Mutating a nanobody against a Haloprofundus CARDB domain-containing protein

The target is a CARDB domain-containing protein from Haloprofundus, modelled with this sequence: MGSVVLENSDSSTHELSVVVKRYGEVIHEENHVLEAGSSEQVPLREPGSYSVTVALDGETVAKRESLTRTDKCREWRLSFGVSSDGELKKSRGVACLQ

The starting nanobody, numbered sequentially rather than by an antibody scheme, is: QVQLVESGGGLVQAGGSLRLSCAASGRTFSRLVIGWFRQAPGKERESVAAIGLLPSTTHYADSVKGRFTISRDNSKNTVYLQMNSLKPEDTAVYYCAANRVFFLGLEEYYKYWGQGTQVTVSS

Modelled complex:
Amino acid sequence: MGSVVLENSDSSTHELSVVVKRYGEVIHEENHVLEAGSSEQVPLREPGSYSVTVALDGETVAKRESLTRTDKCREWRLSFGVSSDGELKKSRGVACLQ
Amino acid sequence: QVQLVESGGGLVQAGGSLRLSCAASGRTFSRLVIGWFRQAPGKERESVAAIGLLPSTTHYADSVKGRFTISRDNSKNTVYLQMNSLKPEDTAVYYCAANRVFFLGLEEYYKYWGQGTQVTVSS
């Protein structure tokens, strides 16, 4: 299972612009409005090479992550979250089969 | 899918004001990020101002900060650019542009463009 997780831990509403590419082809291109404390997910349904670009509130500095999703692992997450001080943070997690 | 029409351009003396309008038709306006760009003769097109889905999510070029104000009215499917304290260097063709994502200053991400409206500021 794979997903891009969008979170807002700040007290203000924020916009996260998200572009997801699979093998260089855009498969998701949306501006997500997240209220304080909310989260949303964008599924990554197929194996493949993904890149994700996220910008906060139209700011010029975007965060990027890449992920190669295979059948060997159960869970792939790319997380982009607004911290309580209004900064965009990123992380990734992979849980593989034993 | 989205058509954008600019209006409100014209000739104005330095120190004066104009209000540009960008009216959108087609897809749901409330999902669009709208930016204003301008191009003076012999110069590259530059970003002027942009507004996201939230009214508070606005950005301005340094050269226009404090003089220009961008706003949106979703009930009229229109974005406005209020231009105050105009200078001769503001003379340009002004374009509105739209997209579903907000990447400031990167015109390759704006998929829909208006035809432009001329603003001329005389000294």
């Amino acid at each position: 299972m794979g997903s891009v997780v969008l979170e807002n831990s700040d007290s203000s509403t924020h916009e996260l612009s998200v572009v997801v590419k699979r093998y260089g082809e855009v498969i998701h291109e949306e501006n997500h409005v997240l209220e304080a404390g909310s989260s949303e997910q964008v599924p990554l349904r197929e194996p493949g090479s993904y890149s994700v670009t996220v910008a906060l509130d139209g700011e010029t500095v975007a965060k990027r992550e890449s992920l190669t999703r295979t059948d060997k692992c159960r869970e792939w997450r790319l997380s982009f979250g607004v911290s309580s001080d209004g900064e965009l943070k990123k992380s990734r997690g992979v849980a593989c089969l034993q | 899918q989205v058509q954008l029409v600019e209006s409100g351009g014209g000739l104005v003396q330095a120190g004066g004001s104009l209000r540009l309008s960008c009216a959108a038709s087609g897809r749901t306006f409330s999902r669009l990020v709208i930016g204003w760009f301008r191009q003076a003769p012999g110069k590259e097109r530059e970003s002027v101002a942009a507004i996201g889905l939230l009214p508070s999510t606005t950005h301005y070029a340094d050269s226009v900060k404090g003089r220009f104000t961008i706003s949106r009215d979703n009930s009229k499917n229109t974005v406005y650019l209020q231009m105050n304290s105009l200078k001769p260097e503001d003379t340009a063709v002004y374009y509105c542009a739209a997209n579903r994502v907000f990447f400031l200053g990167l015109e390759e991400y704006y998929k829909y463009w208006g035809q432009g409206t001329q603003v001329t500021v005389s000294s």

All structures and outcomes here are computational predictions, not measurements.

The first step changes the binder's leucine 54 to phenylalanine in CDR2 and leucine 104 to glutamate in CDR3: a much worse binder, by prediction. Leu54 normally lies against the target's Thr13 and Glu15, and Leu104 against its Thr60. The variant cannot be placed reliably on the target. A negative charge near the target's Glu59 may be unwelcome, but either mutation could be responsible. Neither is kept.

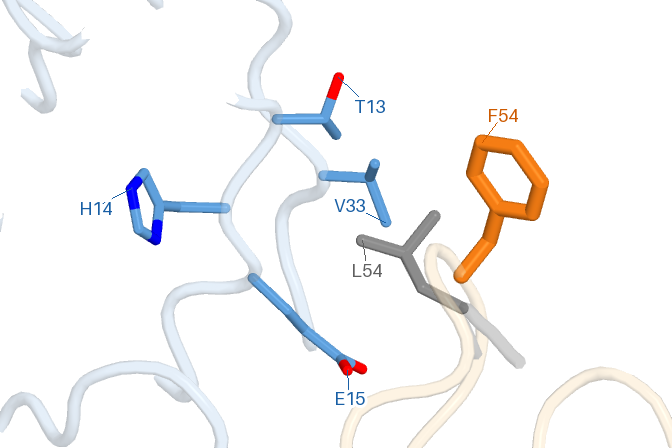
Leucine 54 to phenylalanine, with the old side chain gray, the new one orange, and target residues Thr13, His14, Glu15 and Val33 blue. Each close-up shows one of several predicted models, with close polar atoms joined by dashes; only those that persist from model to model count as bonds in the text.

For leucine 54 to threonine with leucine 104 to glutamine, predicted binding is steady. Thr54 keeps the backbone hydrogen bond to the target's Glu15, adds another through its hydroxyl, and rests on Val33 instead of Thr13. Gln104 still touches the target's Thr60 and gains a backbone hydrogen bond with Gly58. This polar pair is tolerated, but the starting design stays.

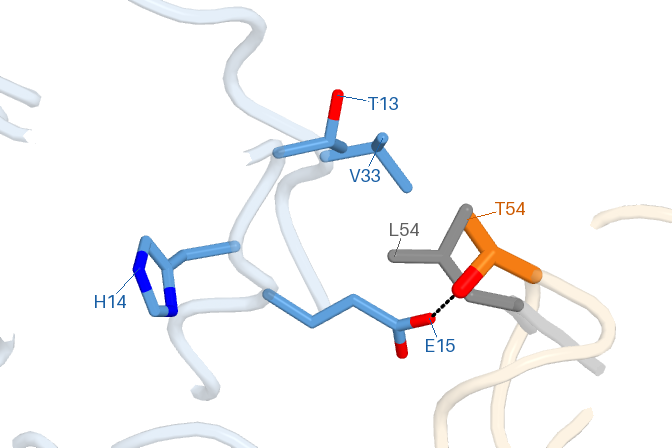
Leucine 54 to threonine beside the target's Thr13, His14, Glu15 and Val33.

Threonine 57 to isoleucine, in the binder's CDR2, is predicted to be a wash. Isoleucine sits against the target's Glu15 and Asp57 as threonine does, but has no hydroxyl for the hydrogen bond to Glu15. That bond appears dispensable, or the added nonpolar bulk makes up for it. Threonine remains.

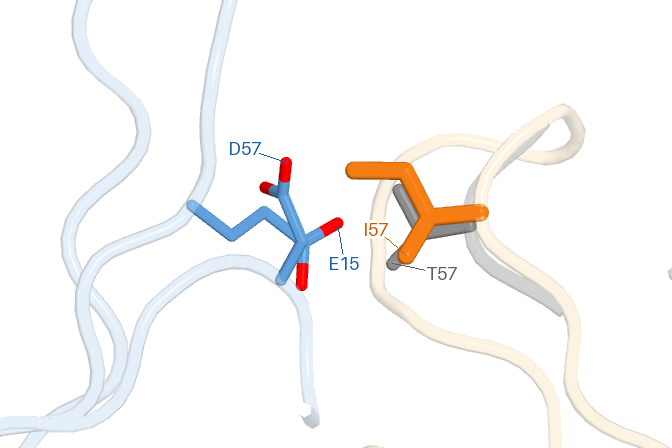
Threonine 57 to isoleucine with the target's Glu15 and Asp57.

Next comes threonine 57 to arginine, and the computed verdict is that it matters little. Arginine forms a salt bridge with the target's Asp57 and hydrogen bonds to His14 and the backbone of Thr13, giving up the one to Glu15. The cost of pinning down a flexible side chain and stripping away its water may cancel the gains. It is not adopted.

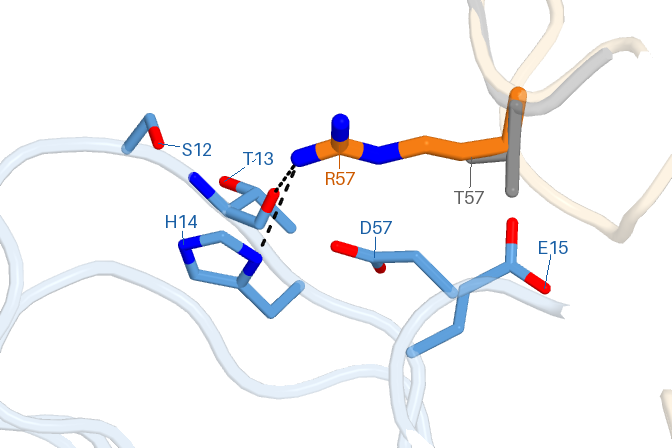
Threonine 57 to arginine among the target's Thr13, His14, Glu15 and Asp57.

With the binder's leucine 53 changed to glutamine and tyrosine 110 to phenylalanine, predicted binding goes up. In CDR2, Gln53 preserves the backbone hydrogen bond to the target's Glu15 and the contact with Val33. Where leucine only leans on the target's Asn31, glutamine's amide hydrogen bonds to that residue's backbone. Position 110, in CDR3, has no lasting contact before or after, so Gln53 is the likelier cause. Although the binder's Val101 slips off the target's Val19, this becomes the best design so far.

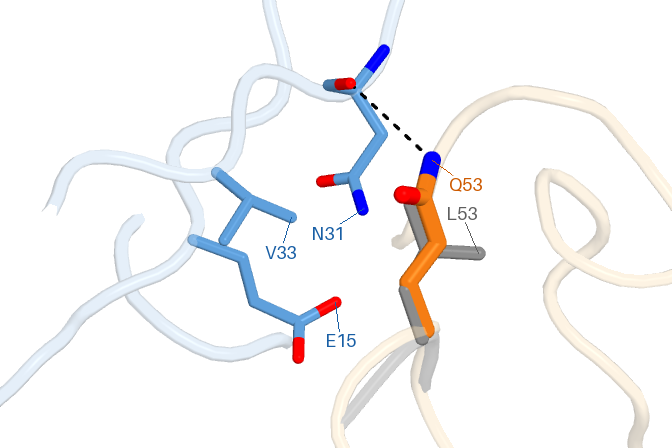
Leucine 53 to glutamine near the target's Glu15, Asn31 and Val33.

On changing phenylalanine 102 to leucine and phenylalanine 103 to serine, modelled affinity falls far below the best design so far. In the binder's CDR3, Phe102 lies against the target's Asp57 and Gly58, while Phe103 covers the strand residues Ser17, Val19, Thr53 and Ala55. The variant has no dependable bound structure, which suggests that at least one of these broad rings anchors the loop. Both are retained.

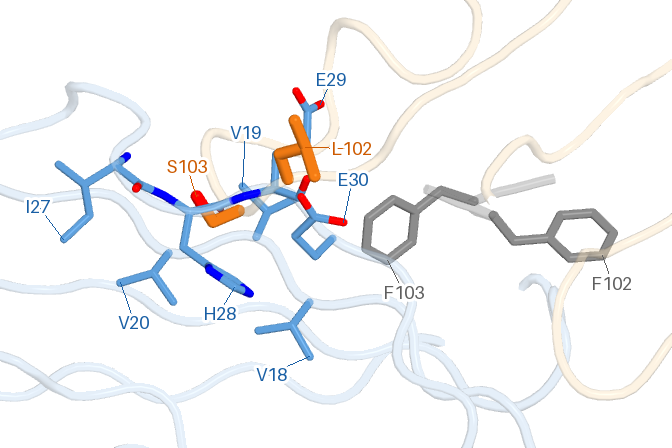
Phenylalanine 102 to leucine and phenylalanine 103 to serine, overlaid on the earlier design's pose, with target residues including Val19, Glu29 and Glu30.

Leucine 104 to phenylalanine gives a better predicted binder. Leucine simply rests on the target's Thr60, whereas Phe104 makes backbone hydrogen bonds with Gly58 and Thr60. The binder's Leu106 now reaches Thr60 too, while Phe102 leaves the target's Asp57. Since the new bonds come from the main chain, the benefit may lie in how the loop sits more than in the ring itself. The mutation is carried forward.

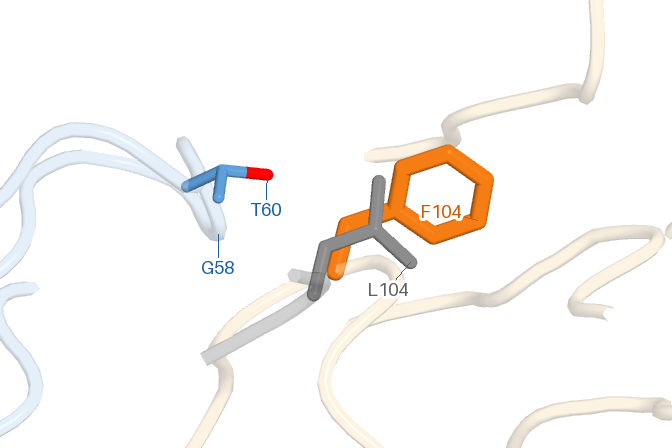
Leucine 104 to phenylalanine beside the target's Gly58 and Thr60.

For arginine 100 to lysine with leucine 106 to threonine, both in CDR3, computed binding is much lower. Lys100 holds the backbone pairing with the target's Asn31 but loses the salt bridge to Glu30, despite having arginine's charge. The smaller Thr106 no longer settles on the target's Thr60, and Phe104 loses its bond there as well. Either site could account for the decline, and the pair is dropped.

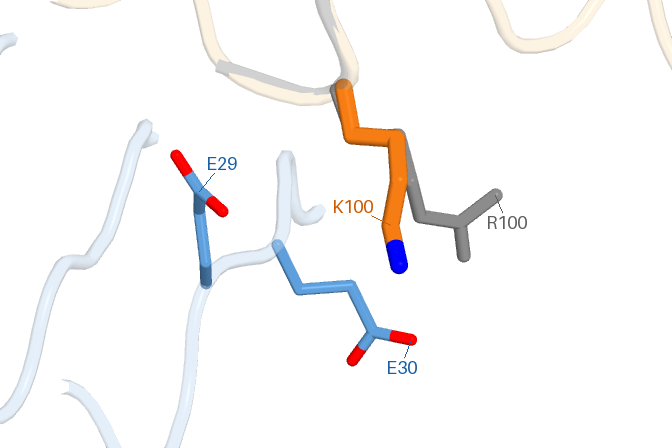
Arginine 100 to lysine with the target's Glu29 and Glu30.

Turning the binder's glutamine 53 back to leucine is predicted to impair binding. Leucine still contacts the target's Asn31 and Val33 and keeps the main-chain bond to Glu15, but its side chain cannot hydrogen bond to the Asn31 backbone. Because the binder's Phe110 stays in place, this step shows that glutamine helps in its own right, probably through that bond. Gln53 stays.

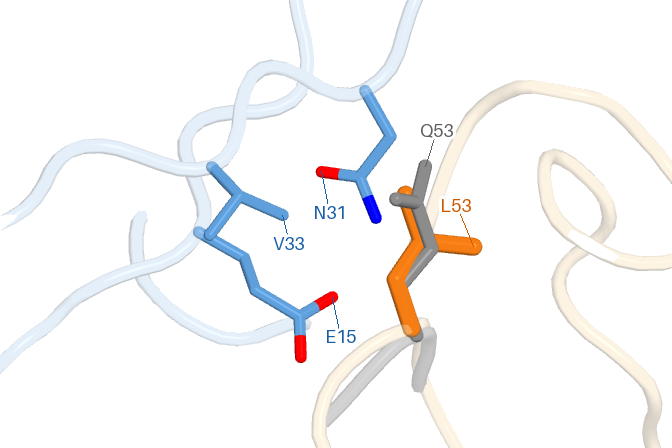
Glutamine 53 to leucine near the target's Glu15, Asn31 and Val33.

The next step pairs phenylalanine 103 to leucine with phenylalanine 104 to glutamine, and the computed verdict is strongly detrimental. Leu103 reaches the target's Ser17 and Ala55 but not Val19 or Thr53, so it covers only part of the ring's footprint. Gln104 touches the target's Thr60 but lacks the backbone bonds to it and Gly58, and the binder's Leu106 loses contact. The effects cannot be separated, and neither mutation is kept.

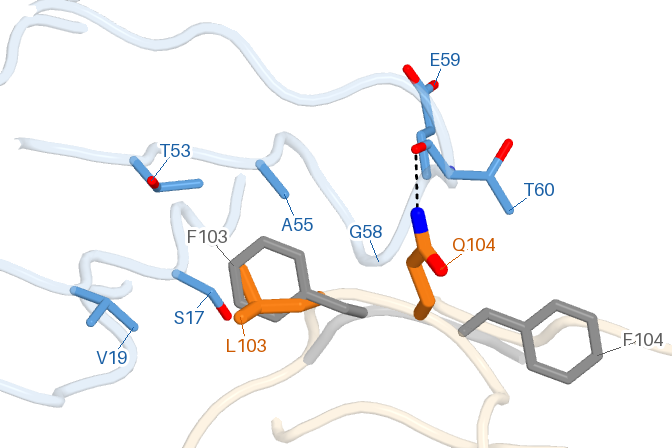
Phenylalanine 103 to leucine and phenylalanine 104 to glutamine, with the target's Ser17, Val19, Thr53, Ala55, Gly58 and Thr60.

When valine 101 and lysine 111 in CDR3 both become asparagine, predicted binding goes down sharply. Val101 fits against the target's Ser17, Glu29 and Glu30, while Asn101 engages only Glu29, albeit with a hydrogen bond. Position 111 merely grazes Glu29 either way. The binder's Phe104 and Leu106 also let go of the target's Thr60. Lost valine packing seems the likelier source of trouble, and both mutations are discarded.

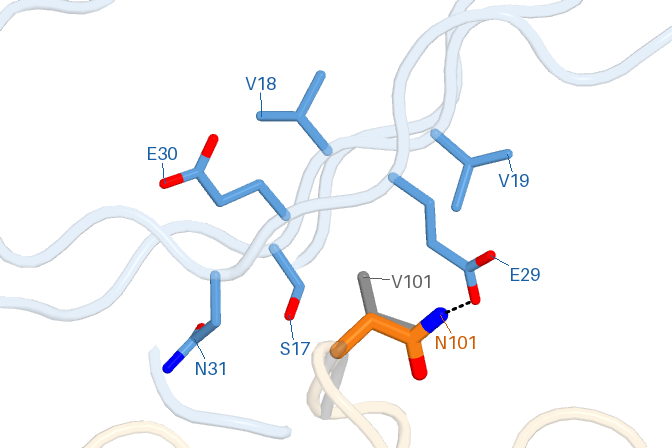
Valine 101 to asparagine among the target's Ser17, Val19, Glu29 and Glu30.

With histidine 59 to tryptophan, in the binder's CDR2, modelled affinity declines steeply from the best design so far. Tryptophan reproduces histidine's hydrogen bond to the backbone of the target's Asp57 and its contacts with Gly58 and Glu59. Elsewhere, Phe104 loses its bond to the target's Thr60 and Phe102 regains the target's Asp57. These small shifts do not explain so large a fall. Histidine stays.

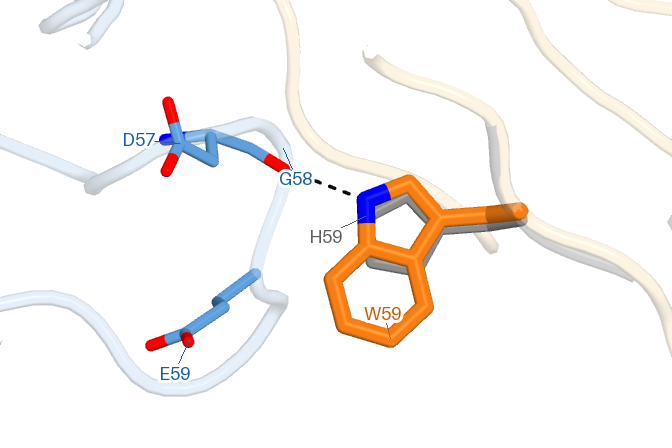
Histidine 59 to tryptophan beside the target's Asp57, Gly58 and Glu59.

Phenylalanine 102 to threonine makes a much worse binder in the predictions. Phe102 hydrogen bonds through its backbone to the target's Ser17 and lies over Gly58, and with threonine no trustworthy complex emerges. Glycine leaves its backbone exposed, a surface that a flat ring can plausibly cover better than a short, branched side chain. Phe102 is kept.

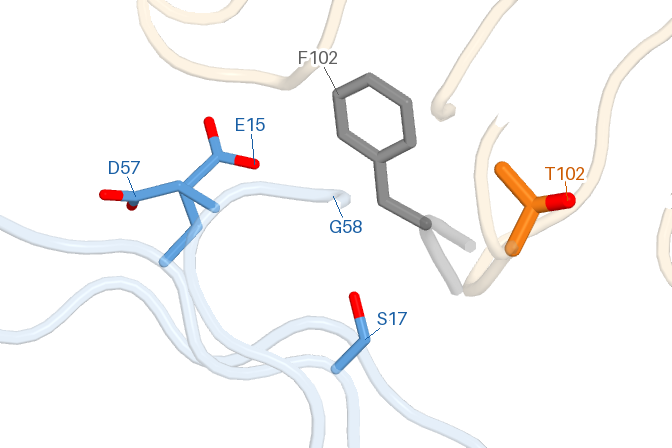
Phenylalanine 102 to threonine with the target's Glu15, Ser17, Asp57 and Gly58.

For the binder's threonine 57 to aspartate with valine 101 to tyrosine, expected binding is far lower. The variant's placement is too uncertain to read contacts from. Aspartate would bring a negative charge to a position that touches the target's acidic Glu15 and Asp57, and tyrosine may be too large for valine's spot by Ser17, Glu29 and Glu30. Either could be enough, and neither goes forward.

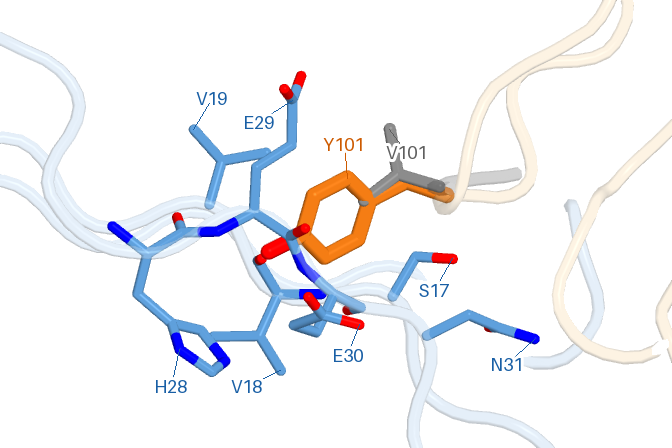
Valine 101 to tyrosine, overlaid on the earlier design's pose, near the target's Ser17, Val19, Glu29 and Glu30.

Asparagine 99 to lysine with phenylalanine 104 to lysine, both in CDR3, is predicted to be a major impairment. Asn99 brushes the target's Glu29, but Lys99 finds no stable partner. Lys104 loses the backbone bonds and only skims the target's loop from Gly58 to Thr60, and Leu106 disengages. New contacts from the binder's His59 to the target's Gly58, and from Phe103 to the target's Val54, do not compensate. Neither lysine forms a salt bridge despite nearby glutamates, and both are set aside.

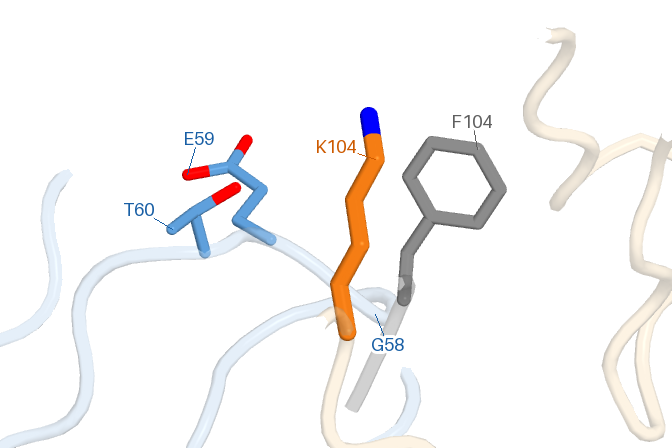
Phenylalanine 104 to lysine beside the target's Gly58, Glu59 and Thr60.

At the same positions, asparagine 99 to alanine with phenylalanine 104 to glycine is computed to be beneficial. Ala99 makes no persistent contact. Gly104 keeps the backbone pairing with the target's Gly58 but not the bond to Thr60, and the binder's His59 comes away from the target's Asp57, Gly58 and Glu59. The contacts do not explain the gain. Glycine's flexibility might let the loop sit with less strain, though Ala99 could also contribute. Both enter the best design so far.

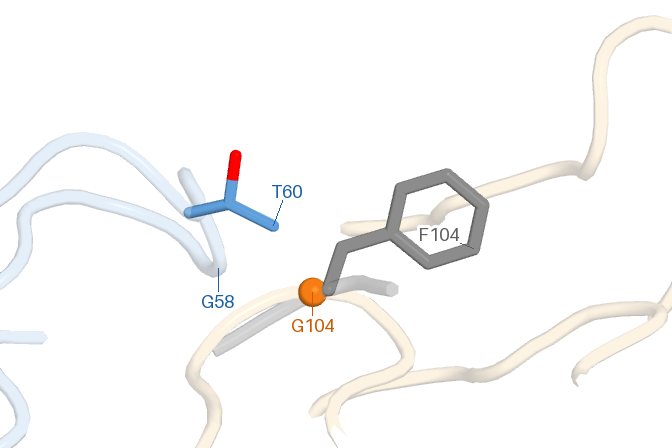
Phenylalanine 104 to glycine with the target's Gly58 and Thr60.

With phenylalanine 102 to methionine and glycine 104 to alanine, predicted binding goes down. Met102 retains the backbone bond to the target's Ser17 and the contact with Gly58. Ala104 touches the target's Thr60 but loses the backbone pairing with Gly58. That missing bond, or the exchange of a rigid ring for a flexible chain, may be the cost. Neither mutation is kept.

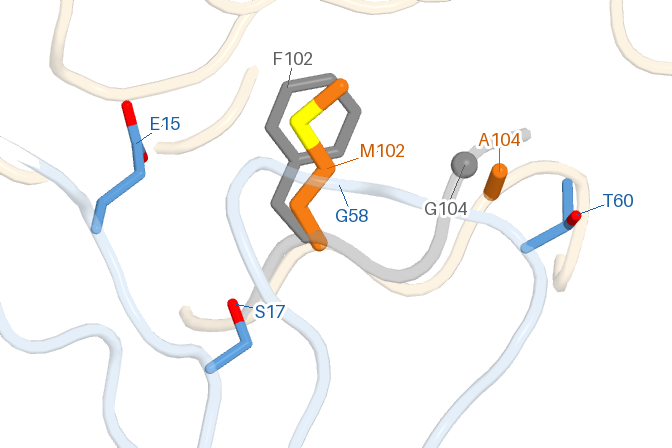
Phenylalanine 102 to methionine and glycine 104 to alanine, with the target's Glu15, Ser17, Gly58 and Thr60.

After tyrosine 109 to asparagine in CDR3, modelled affinity drops far below the best design so far. Tyr109 only lightly touches the target's Val19 and Glu29, and asparagine just brushes Glu29. The effects spread, however: Gln53 loses its bond to the backbone of the target's Asn31, and the binder's Leu54 and Thr57 lose packing on Thr13 and Glu15, respectively. Gains such as a salt bridge from the binder's Arg31 to the target's Glu30 fall short. Tyrosine may help hold the binding loops in position, and it stays.

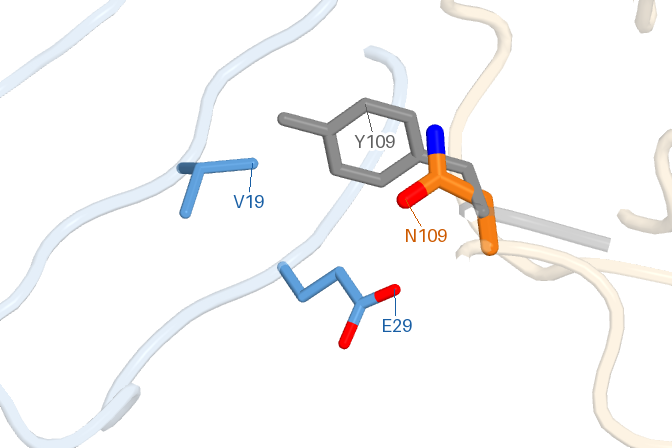
Tyrosine 109 to asparagine near the target's Val19 and Glu29.

The best design overall carries leucine 53 to glutamine, asparagine 99 to alanine, leucine 104 to glycine and tyrosine 110 to phenylalanine. It has a confidently modelled interface and is predicted to bind far better than the starting nanobody.

Its sequence is: QVQLVESGGGLVQAGGSLRLSCAASGRTFSRLVIGWFRQAPGKERESVAAIGQLPSTTHYADSVKGRFTISRDNSKNTVYLQMNSLKPEDTAVYYCAAARVFFGGLEEYFKYWGQGTQVTVSS

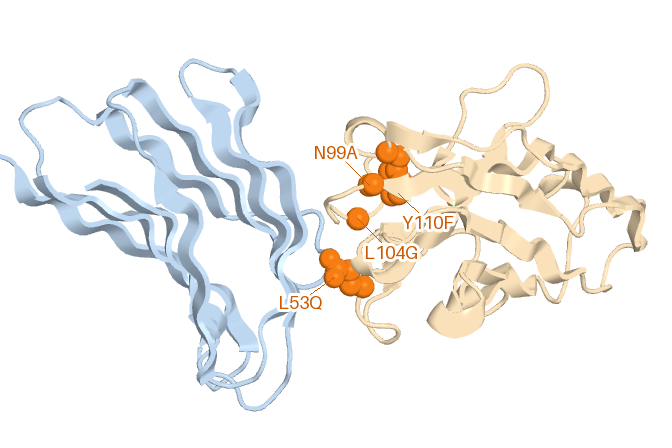
The whole final complex, with the target pale blue, the binder pale orange and the side chains that differ from the start as orange spheres.

Against this target, the predictions favor a CDR3 that combines nonpolar packing with backbone hydrogen bonds. That means a compact valine at 101, an aromatic ring at 102 over the target's Gly58, and another at 103 across its Ser17, Val19, Thr53 and Ala55. Of these, only Phe102 is tested alone. The binder's backbone at 100, 102 and 104 bonds to the target's Asn31, Ser17 and Gly58, respectively. At 104, both glycine and phenylalanine appear in improved designs, so loop geometry seems to count for more than side-chain size.

In CDR2, the predictions favor glutamine at 53, whose amide can reach the backbone of the target's Asn31. Binder position 57 accepts threonine, isoleucine or arginine, and 54 appears to accept leucine or threonine. His59 and Tyr109 are best left alone despite their scant contact in the final design, and Arg100 is the safer choice over lysine.

The changes to avoid are shrinking the rings at 102, 103 and 109 and putting tryptophan at 59. Paired mutations also argue against asparagine or tyrosine at 101, aspartate at 57 and either charge at 104. Although this face of the target is rich in acidic residues, no step that adds positive charge improves predicted binding.